Our target was holo-[acyl-carrier-protein] synthase from Thermoanaerobacter sp.

Target sequence: MELFVGTDIVEVERIKKAFDANSKFLERLFTQKEIEYFNSKRMKLPHIAGFFSAKESISKVLGTGISGFSWKDIEICHDEKGAPAVILKGKAKNIADKKGIRDIKLSISHTKTYAISCAIAIGGEKNDSADLKTDERS

Starting minibinder: MDEYMEDLLSRPKYYTIILTVRSDGSVSPFVETSPDSDPEGDEAEEQLGRQAADLLREVLRRLAQ

Folding the sequences together gives this model.
Amino acid sequence: MELFVGTDIVEVERIKKAFDANSKFLERLFTQKEIEYFNSKRMKLPHIAGFFSAKESISKVLGTGISGFSWKDIEICHDEKGAPAVILKGKAKNIADKKGIRDIKLSISHTKTYAISCAIAIGGEKNDSADLKTDERS
Amino acid sequence: MDEYMEDLLSRPKYYTIILTVRSDGSVSPFVETSPDSDPEGDEAEEQLGRQAADLLREVLRRLAQ
Repeated sequence: MELFVGTDIVEVERIKKAFDANSKFLERLFTQKEIEYFNSKRMKLPHIAGFFSAKESISKVLGTGISGFSWKDIEICHDEKGAPAVILKGKAKNIADKKGIRDIKLSISHTKTYAISCAIAIGGEKNDSADLKTDERS
Repeated sequence: MDEYMEDLLSRPKYYTIILTVRSDGSVSPFVETSPDSDPEGDEAEEQLGRQAADLLREVLRRLAQ
């Protein structure tokens, strides 16, 4: 068993500046399903920043950062209880499979000025043990 | 790619989160914040520590089943 952890904090103002300066900001970072979800819920930038932060955290769980795959390979959705969940596609899915990762637990929140996320996954071989101590820098 | 997108994607991040796991399965976060960070940034870091601890507790609970 191996334990993988990813965390992220991003200033909402950074998201706002990128969004305001780039008319295709959402299309570059998010899947069509995510964009439809944002529109259907009339989501504001702090909440959308939470989805961006979640993709960063999950890319850290995968161990590469966003390197080697598209932002759209990580799709944030919600389970039947309304909790955030993730669908991995393409190269991101292949990386997860090689690490034995079957499920990623995700938490997202924000304040007025920051978006925050954490992702934790279990992978590796059967009967593995892992240190549970975590020290995260990004 | 414009300068704001580059700034977002390469933004500096600095925080330390310590999760203490006890033999009874409890998890406690400790977050060390920069002395120069603003109060809302400090709150965000502390909230991240709590979220990480909550998530780890859930993972550990499922492993015990």

Every structure and every change in binding was predicted by computation, and none was confirmed by measurement.

We began with D38S, which gave a predicted hit comparable to the starting design. In a binder loop, D38 had hydrogen bonded to the target's Y114, whereas the shorter serine only grazed that ring. The bond apparently counted for little, and the starting design remained the current lead.

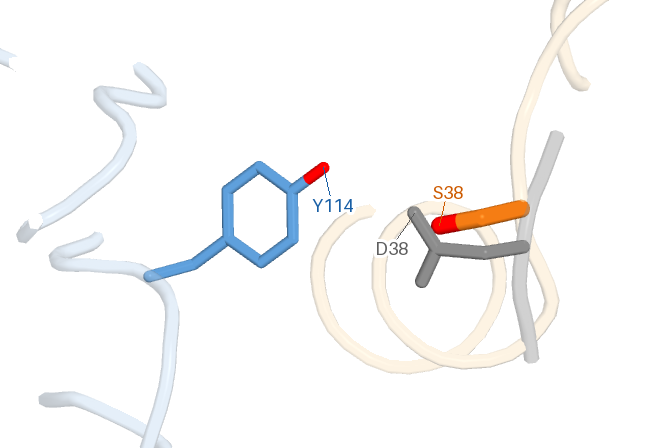
D38S beside target Y114, with the old side chain in gray, the new one in orange and the target in blue. Dashes in these pictures mark polar contacts in a single prediction; the discussion ignores those that don't recur across predictions.

Round two tried R11K, and the computed outcome was flat for binding. The binder's loop arginine had formed salt bridges with target D8 and E56 and rested against V10 and R14. Lysine kept the charge but found no lasting partner. Nearby, binder K13 lost its bridge to target D8, while new hydrogen bonds formed elsewhere and may have compensated. We kept the arginine.

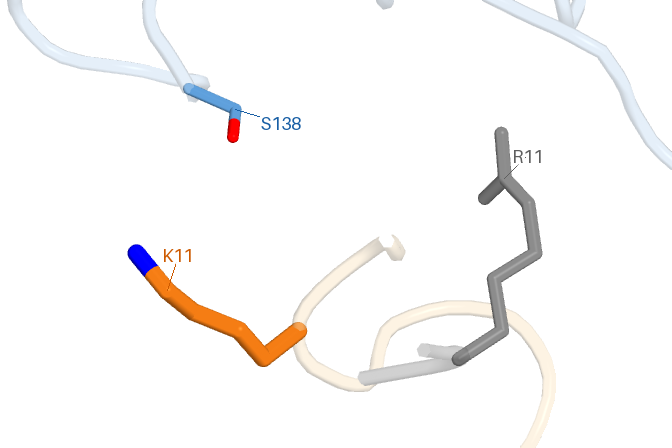
R11K near target S138, with the old binder laid onto the new pose.

Next came L9W, which was predicted to make the binder inferior to the current lead. L9, in the binder's first helix, had nestled against target F52 and W71. The tryptophan variant could not be placed reliably, so we could only infer that the large ring was too bulky for those aromatic neighbours. Leucine stayed.

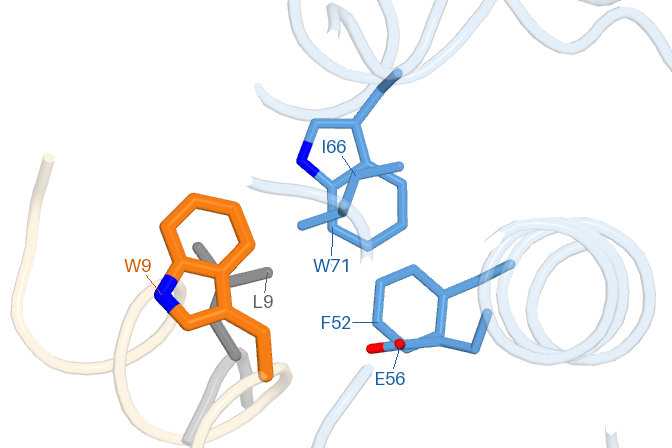
L9W with target F52, E56, I66 and W71.

In round four, the modelled hold of E45R+L56M+L60I was neither firmer nor looser than that of the current lead. All three edits lay in the binder's second helix. M56 settled against target L3 and I120, which leucine had hardly reached, but R45 largely gave up the contact with target I9. Position 60 had no stable partner before or after. Small effects may have cancelled, and none of these edits was carried forward.

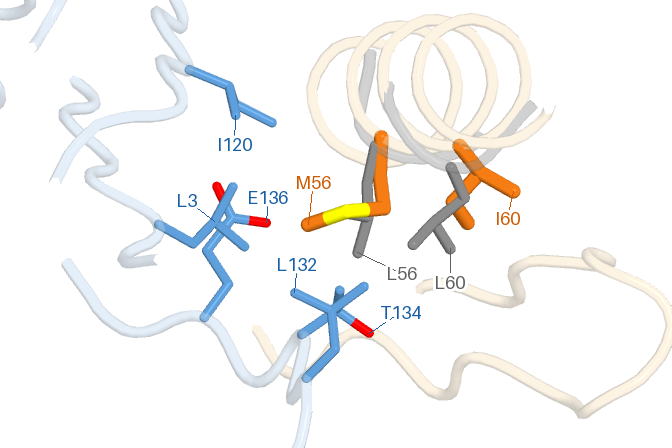
L56M+L60I with target L3, I120, L132, T134 and E136.

Round five made Q51M, and the binder was expected to bind far better. From the second helix, glutamine had hydrogen bonded to target S107 and S109. Methionine instead lay across the target's strands, against S107, I108, S109, I116 and S117.

Why might a surface so rich in serine prefer methionine? An interface hydrogen bond replaces bonds to water, so its net benefit can be small, while a flexible nonpolar side chain can adapt to a surface and bury it. That was a plausible reason for this single edit's effect. The Q51M variant became the current lead.

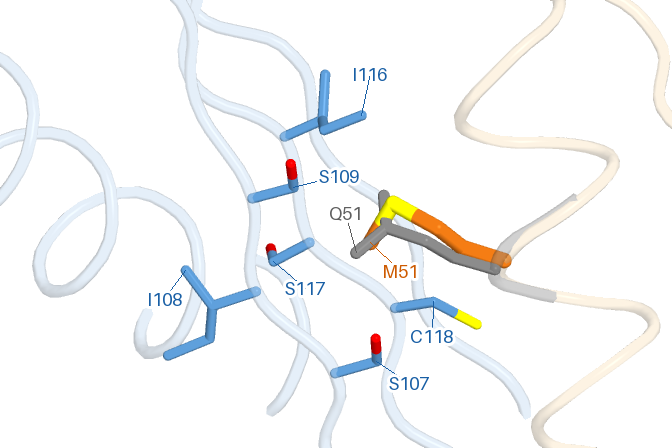
Q51M with target S107, I108, S109, I116, S117 and C118.

On that background, E40W+G41F+E45A gave a stronger predicted hit. These edits also sat in the second helix. W40 traded glutamate's hydrogen bond to target T113 for packing against E11, T113 and Y114. F41 reached target I9 and S138, where glycine had merely brushed Y114, and A45 retained little contact with I9. Elsewhere, binder M5 picked up target L29, while binder R11 let go of target I9, V10 and R14.

The added aromatic surface may have driven the gain, though no edit was tested alone. All three entered the current lead.

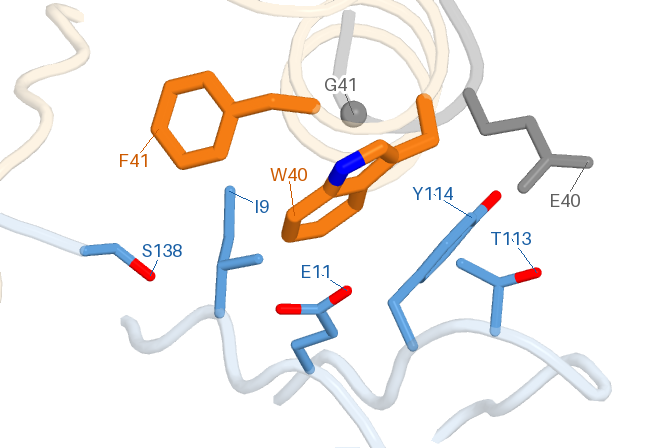
E40W+G41F with target I9, E11, T113, Y114 and S138.

Round seven tried Y14R in the binder's first strand, and the computed outcome was positive for binding. Tyrosine had leaned on target R137. Arginine did so too, but brought a positive charge close to another, which would ordinarily be unfavorable. The contacts did not explain the improvement. Y14R joined the current lead.

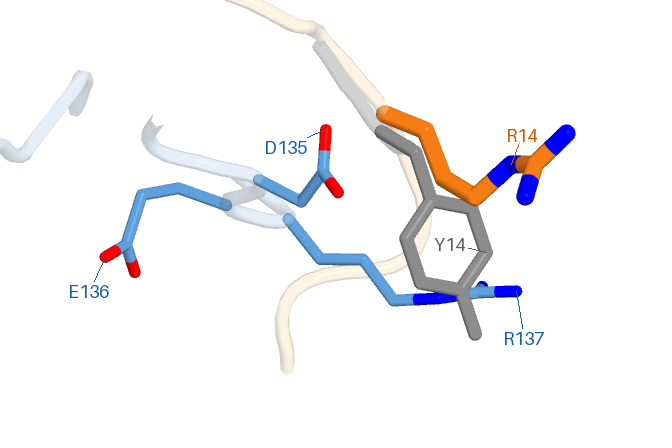
Y14R with target D135, E136 and R137.

With R11H, predicted binding was on par with the current lead. Binder R11 had been bridging to target D8 and E56 and by now also lay against R137 and S138. Histidine offered just a hydrogen bond to E56. Together with the earlier lysine, this suggested that those salt bridges added little net benefit. The edit was not kept.

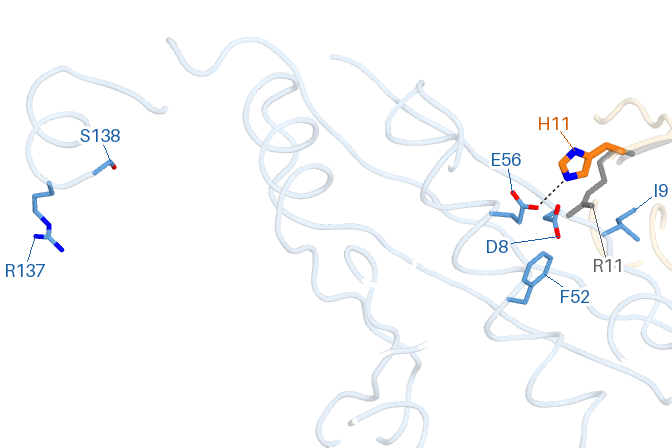
R11H with target D8, I9, F52, E56, R137 and S138.

Round nine combined K13D+Y15A+W40E, and judged against the current lead, the modelled hold was looser. In the binder's first strand, K13 and Y15 had paired backbone to backbone with target S138 and E136, respectively. Y15 had also hydrogen bonded to target T7 and covered I9. Neither replacement stayed in contact, and E40 exchanged tryptophan's broad packing for a hydrogen bond to target T113. Lost strand pairing and lost aromatic surface were both plausible causes, and we left the set behind.

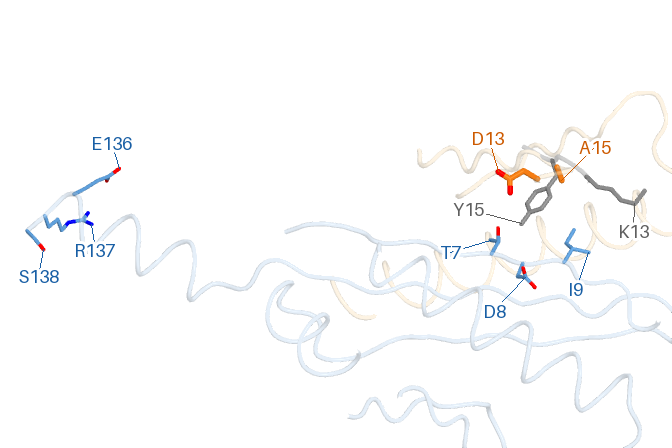
K13D+Y15A with target T7, D8, I9, E136, R137 and S138.

With Y15K+L48Y+M51Y, the binder was expected to bind far worse. In the current lead, Y15 and L48 had both covered target T7 and I9, and L48 and M51 had shared target I116. The variant had no trustworthy placement, so its contacts were unknown. Perhaps two rigid rings crowded the helix against the sheet, or lysine was a poor substitute for the aromatic ring. The current lead stood.

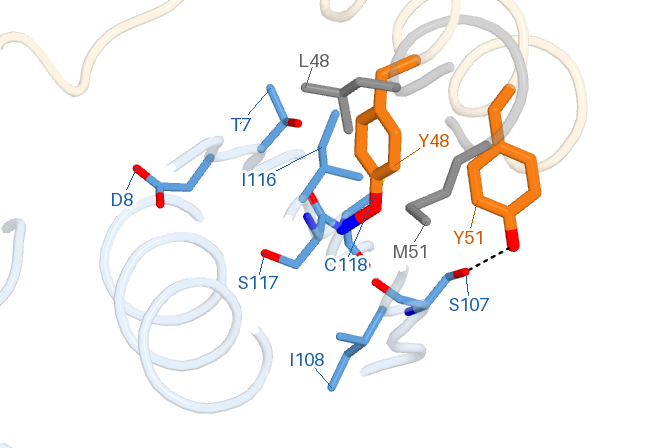
L48Y+M51Y with target T7, D8, S107, I108, I116, S117 and C118.

Round eleven, L9Y+Y15N+L48N, gave a far weaker predicted hit than the current lead. Again, the binder's position was too uncertain to read contacts from. Small, polar asparagines had replaced two residues that covered target I9, and a bulky ring had replaced the leucine facing target F52 and W71. That ring echoed L9W, but the blame could not be divided among the edits, and all were dropped.

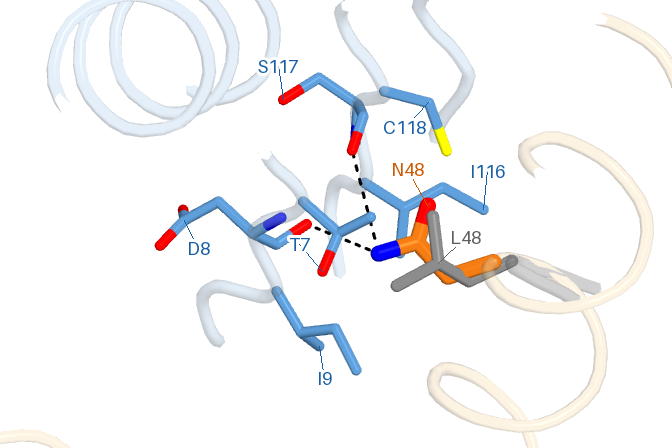
L48N with target T7, D8, I9, I116, S117 and C118.

For D2F+L48I+L55R, the computed outcome was negative for binding. Near the binder's N terminus, F2 replaced a salt bridge to target R28 with packing against N22, F25 and R28. I48 kept the same partners as leucine. In the second helix, R55 gained a hydrogen bond to target S107, but lost C118 and placed a positive side chain beside K105. Burying that charge may have been costly, as may breaking the salt bridge. We kept none of the three.

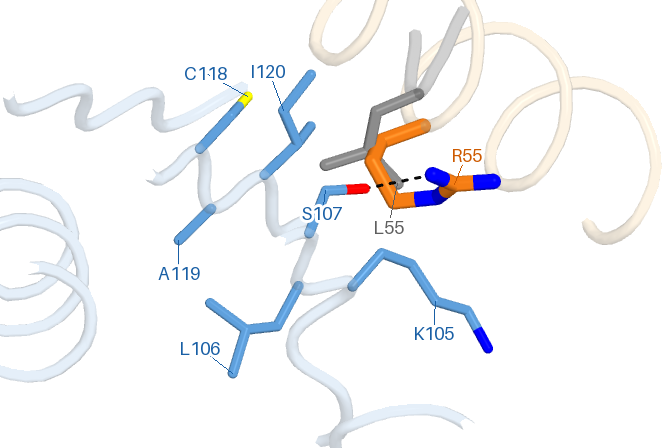
L55R with target K105, L106, S107, C118, A119 and I120.

Round thirteen made L8R, which left the binder on par with the current lead in predicted binding. From the first helix, leucine had touched target R14, I15, F25 and F52. Arginine held none of these, the binder shifted, and its Y4 and L9 lost some packing too. Binder R62 gained contact with target K105, but that hardly explained such tolerance. Leucine was retained.

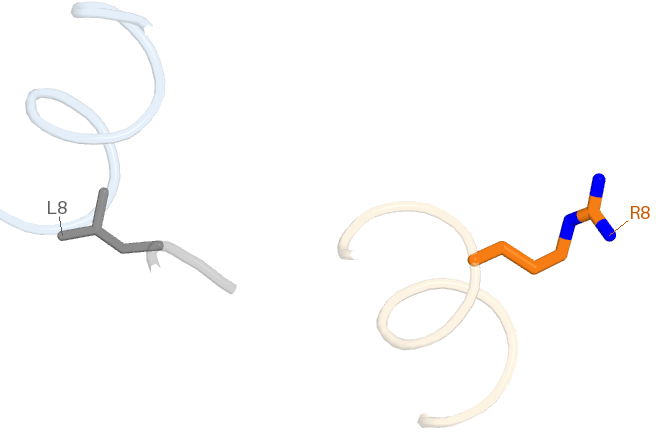
L8R with the old binder laid onto the new pose and no target residue close enough to draw.

At the same position, L8Q gave a modelled hold neither firmer nor looser than that of the current lead. Glutamine also failed to engage the target, and binder Y4 came away from target K17, A18 and A21. With two polar replacements tolerated, this part of the first helix seemed to contribute less than its contacts implied. The current lead was unchanged.

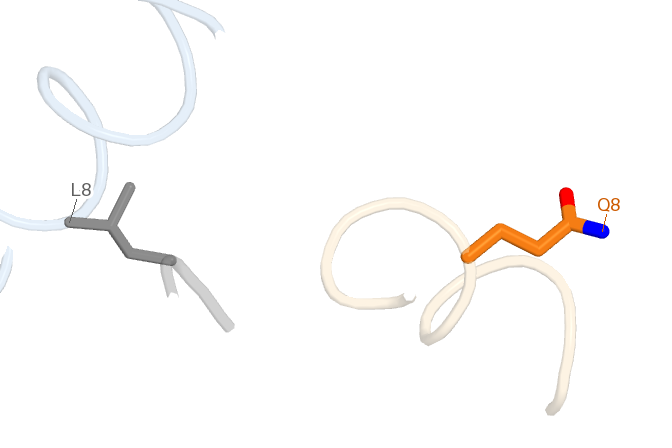
L8Q with the old binder laid onto the new pose and no target residue near enough to show.

Round fifteen made R14Q+V59M+L63V, and the binder was expected to bind worse. Binder Q14 lost contact with target R137, and binder R11 lost its salt bridge to target D8. At the end of the second helix, M59 kept valine's partners and added target A121, while the shorter V63 scarcely reached target M1 and I122. The result fitted the earlier benefit of arginine at position 14, although the helix edits could also have mattered. The set was discarded.

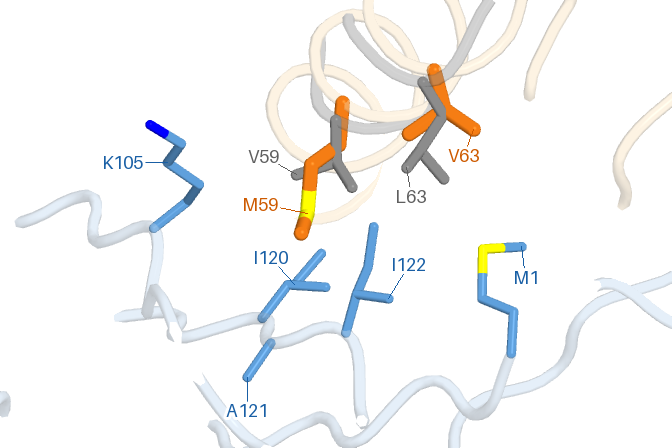
V59M+L63V with target M1, K105, I120, A121 and I122.

Round sixteen, L9I, gave a predicted hit comparable to the current lead. Isoleucine stayed against target W71 but lost F52. Set beside the tryptophan result, this suggested that modest size mattered more here than touching both rings. The edit was not carried forward.

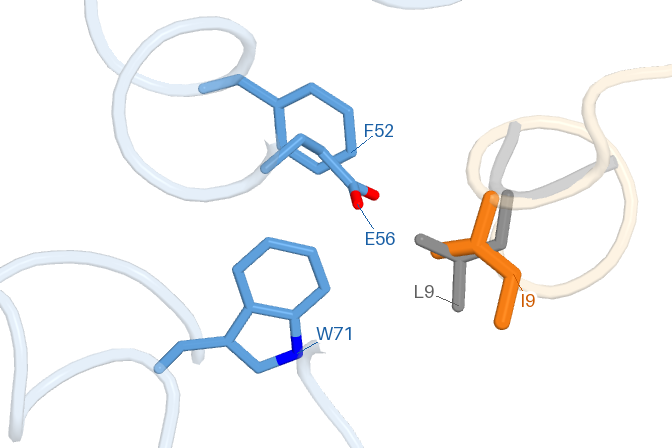
L9I with target F52, E56 and W71.

The best design overall was therefore the one from round seven, carrying Y14R+E40W+G41F+E45A+Q51M. It ranked far above the start in predicted binding, and its interface was modelled with confidence.

Final minibinder: MDEYMEDLLSRPKRYTIILTVRSDGSVSPFVETSPDSDPWFDEAAEQLGRMAADLLREVLRRLAQ

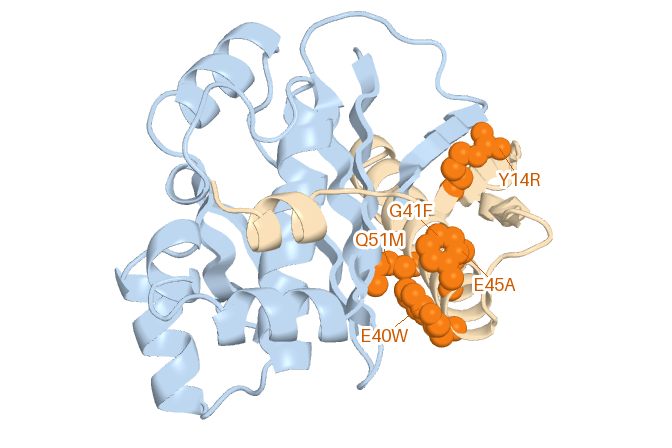
The whole final complex, with the target in pale blue, the binder in pale orange and the side chains that differ from the start as orange spheres.

So what did this target want from a binder? Above all, the predictions favored a nonpolar face on the second helix, laid against the target's strands. Flexible methionine at binder position 51 had the clearest support. Evidence from combined edits also pointed to aromatic rings at 40 and 41, near target Y114 and I9, and to leucines at 48, 55 and 63. On the binder's first strand, the predictions favored arginine at 14, for reasons the contacts left open, and every variant that lost Y15 fared worse, though always alongside other edits. At binder position 9, they favored a medium-sized aliphatic side chain against target W71.

Binder positions 8, 11 and 38 tolerated the replacements tried. The things to avoid were a large ring at 9 and, less certainly, combinations that stripped the ring from 15 or put bulky aromatic, polar or charged side chains into the nonpolar stretch at 48, 51 and 55.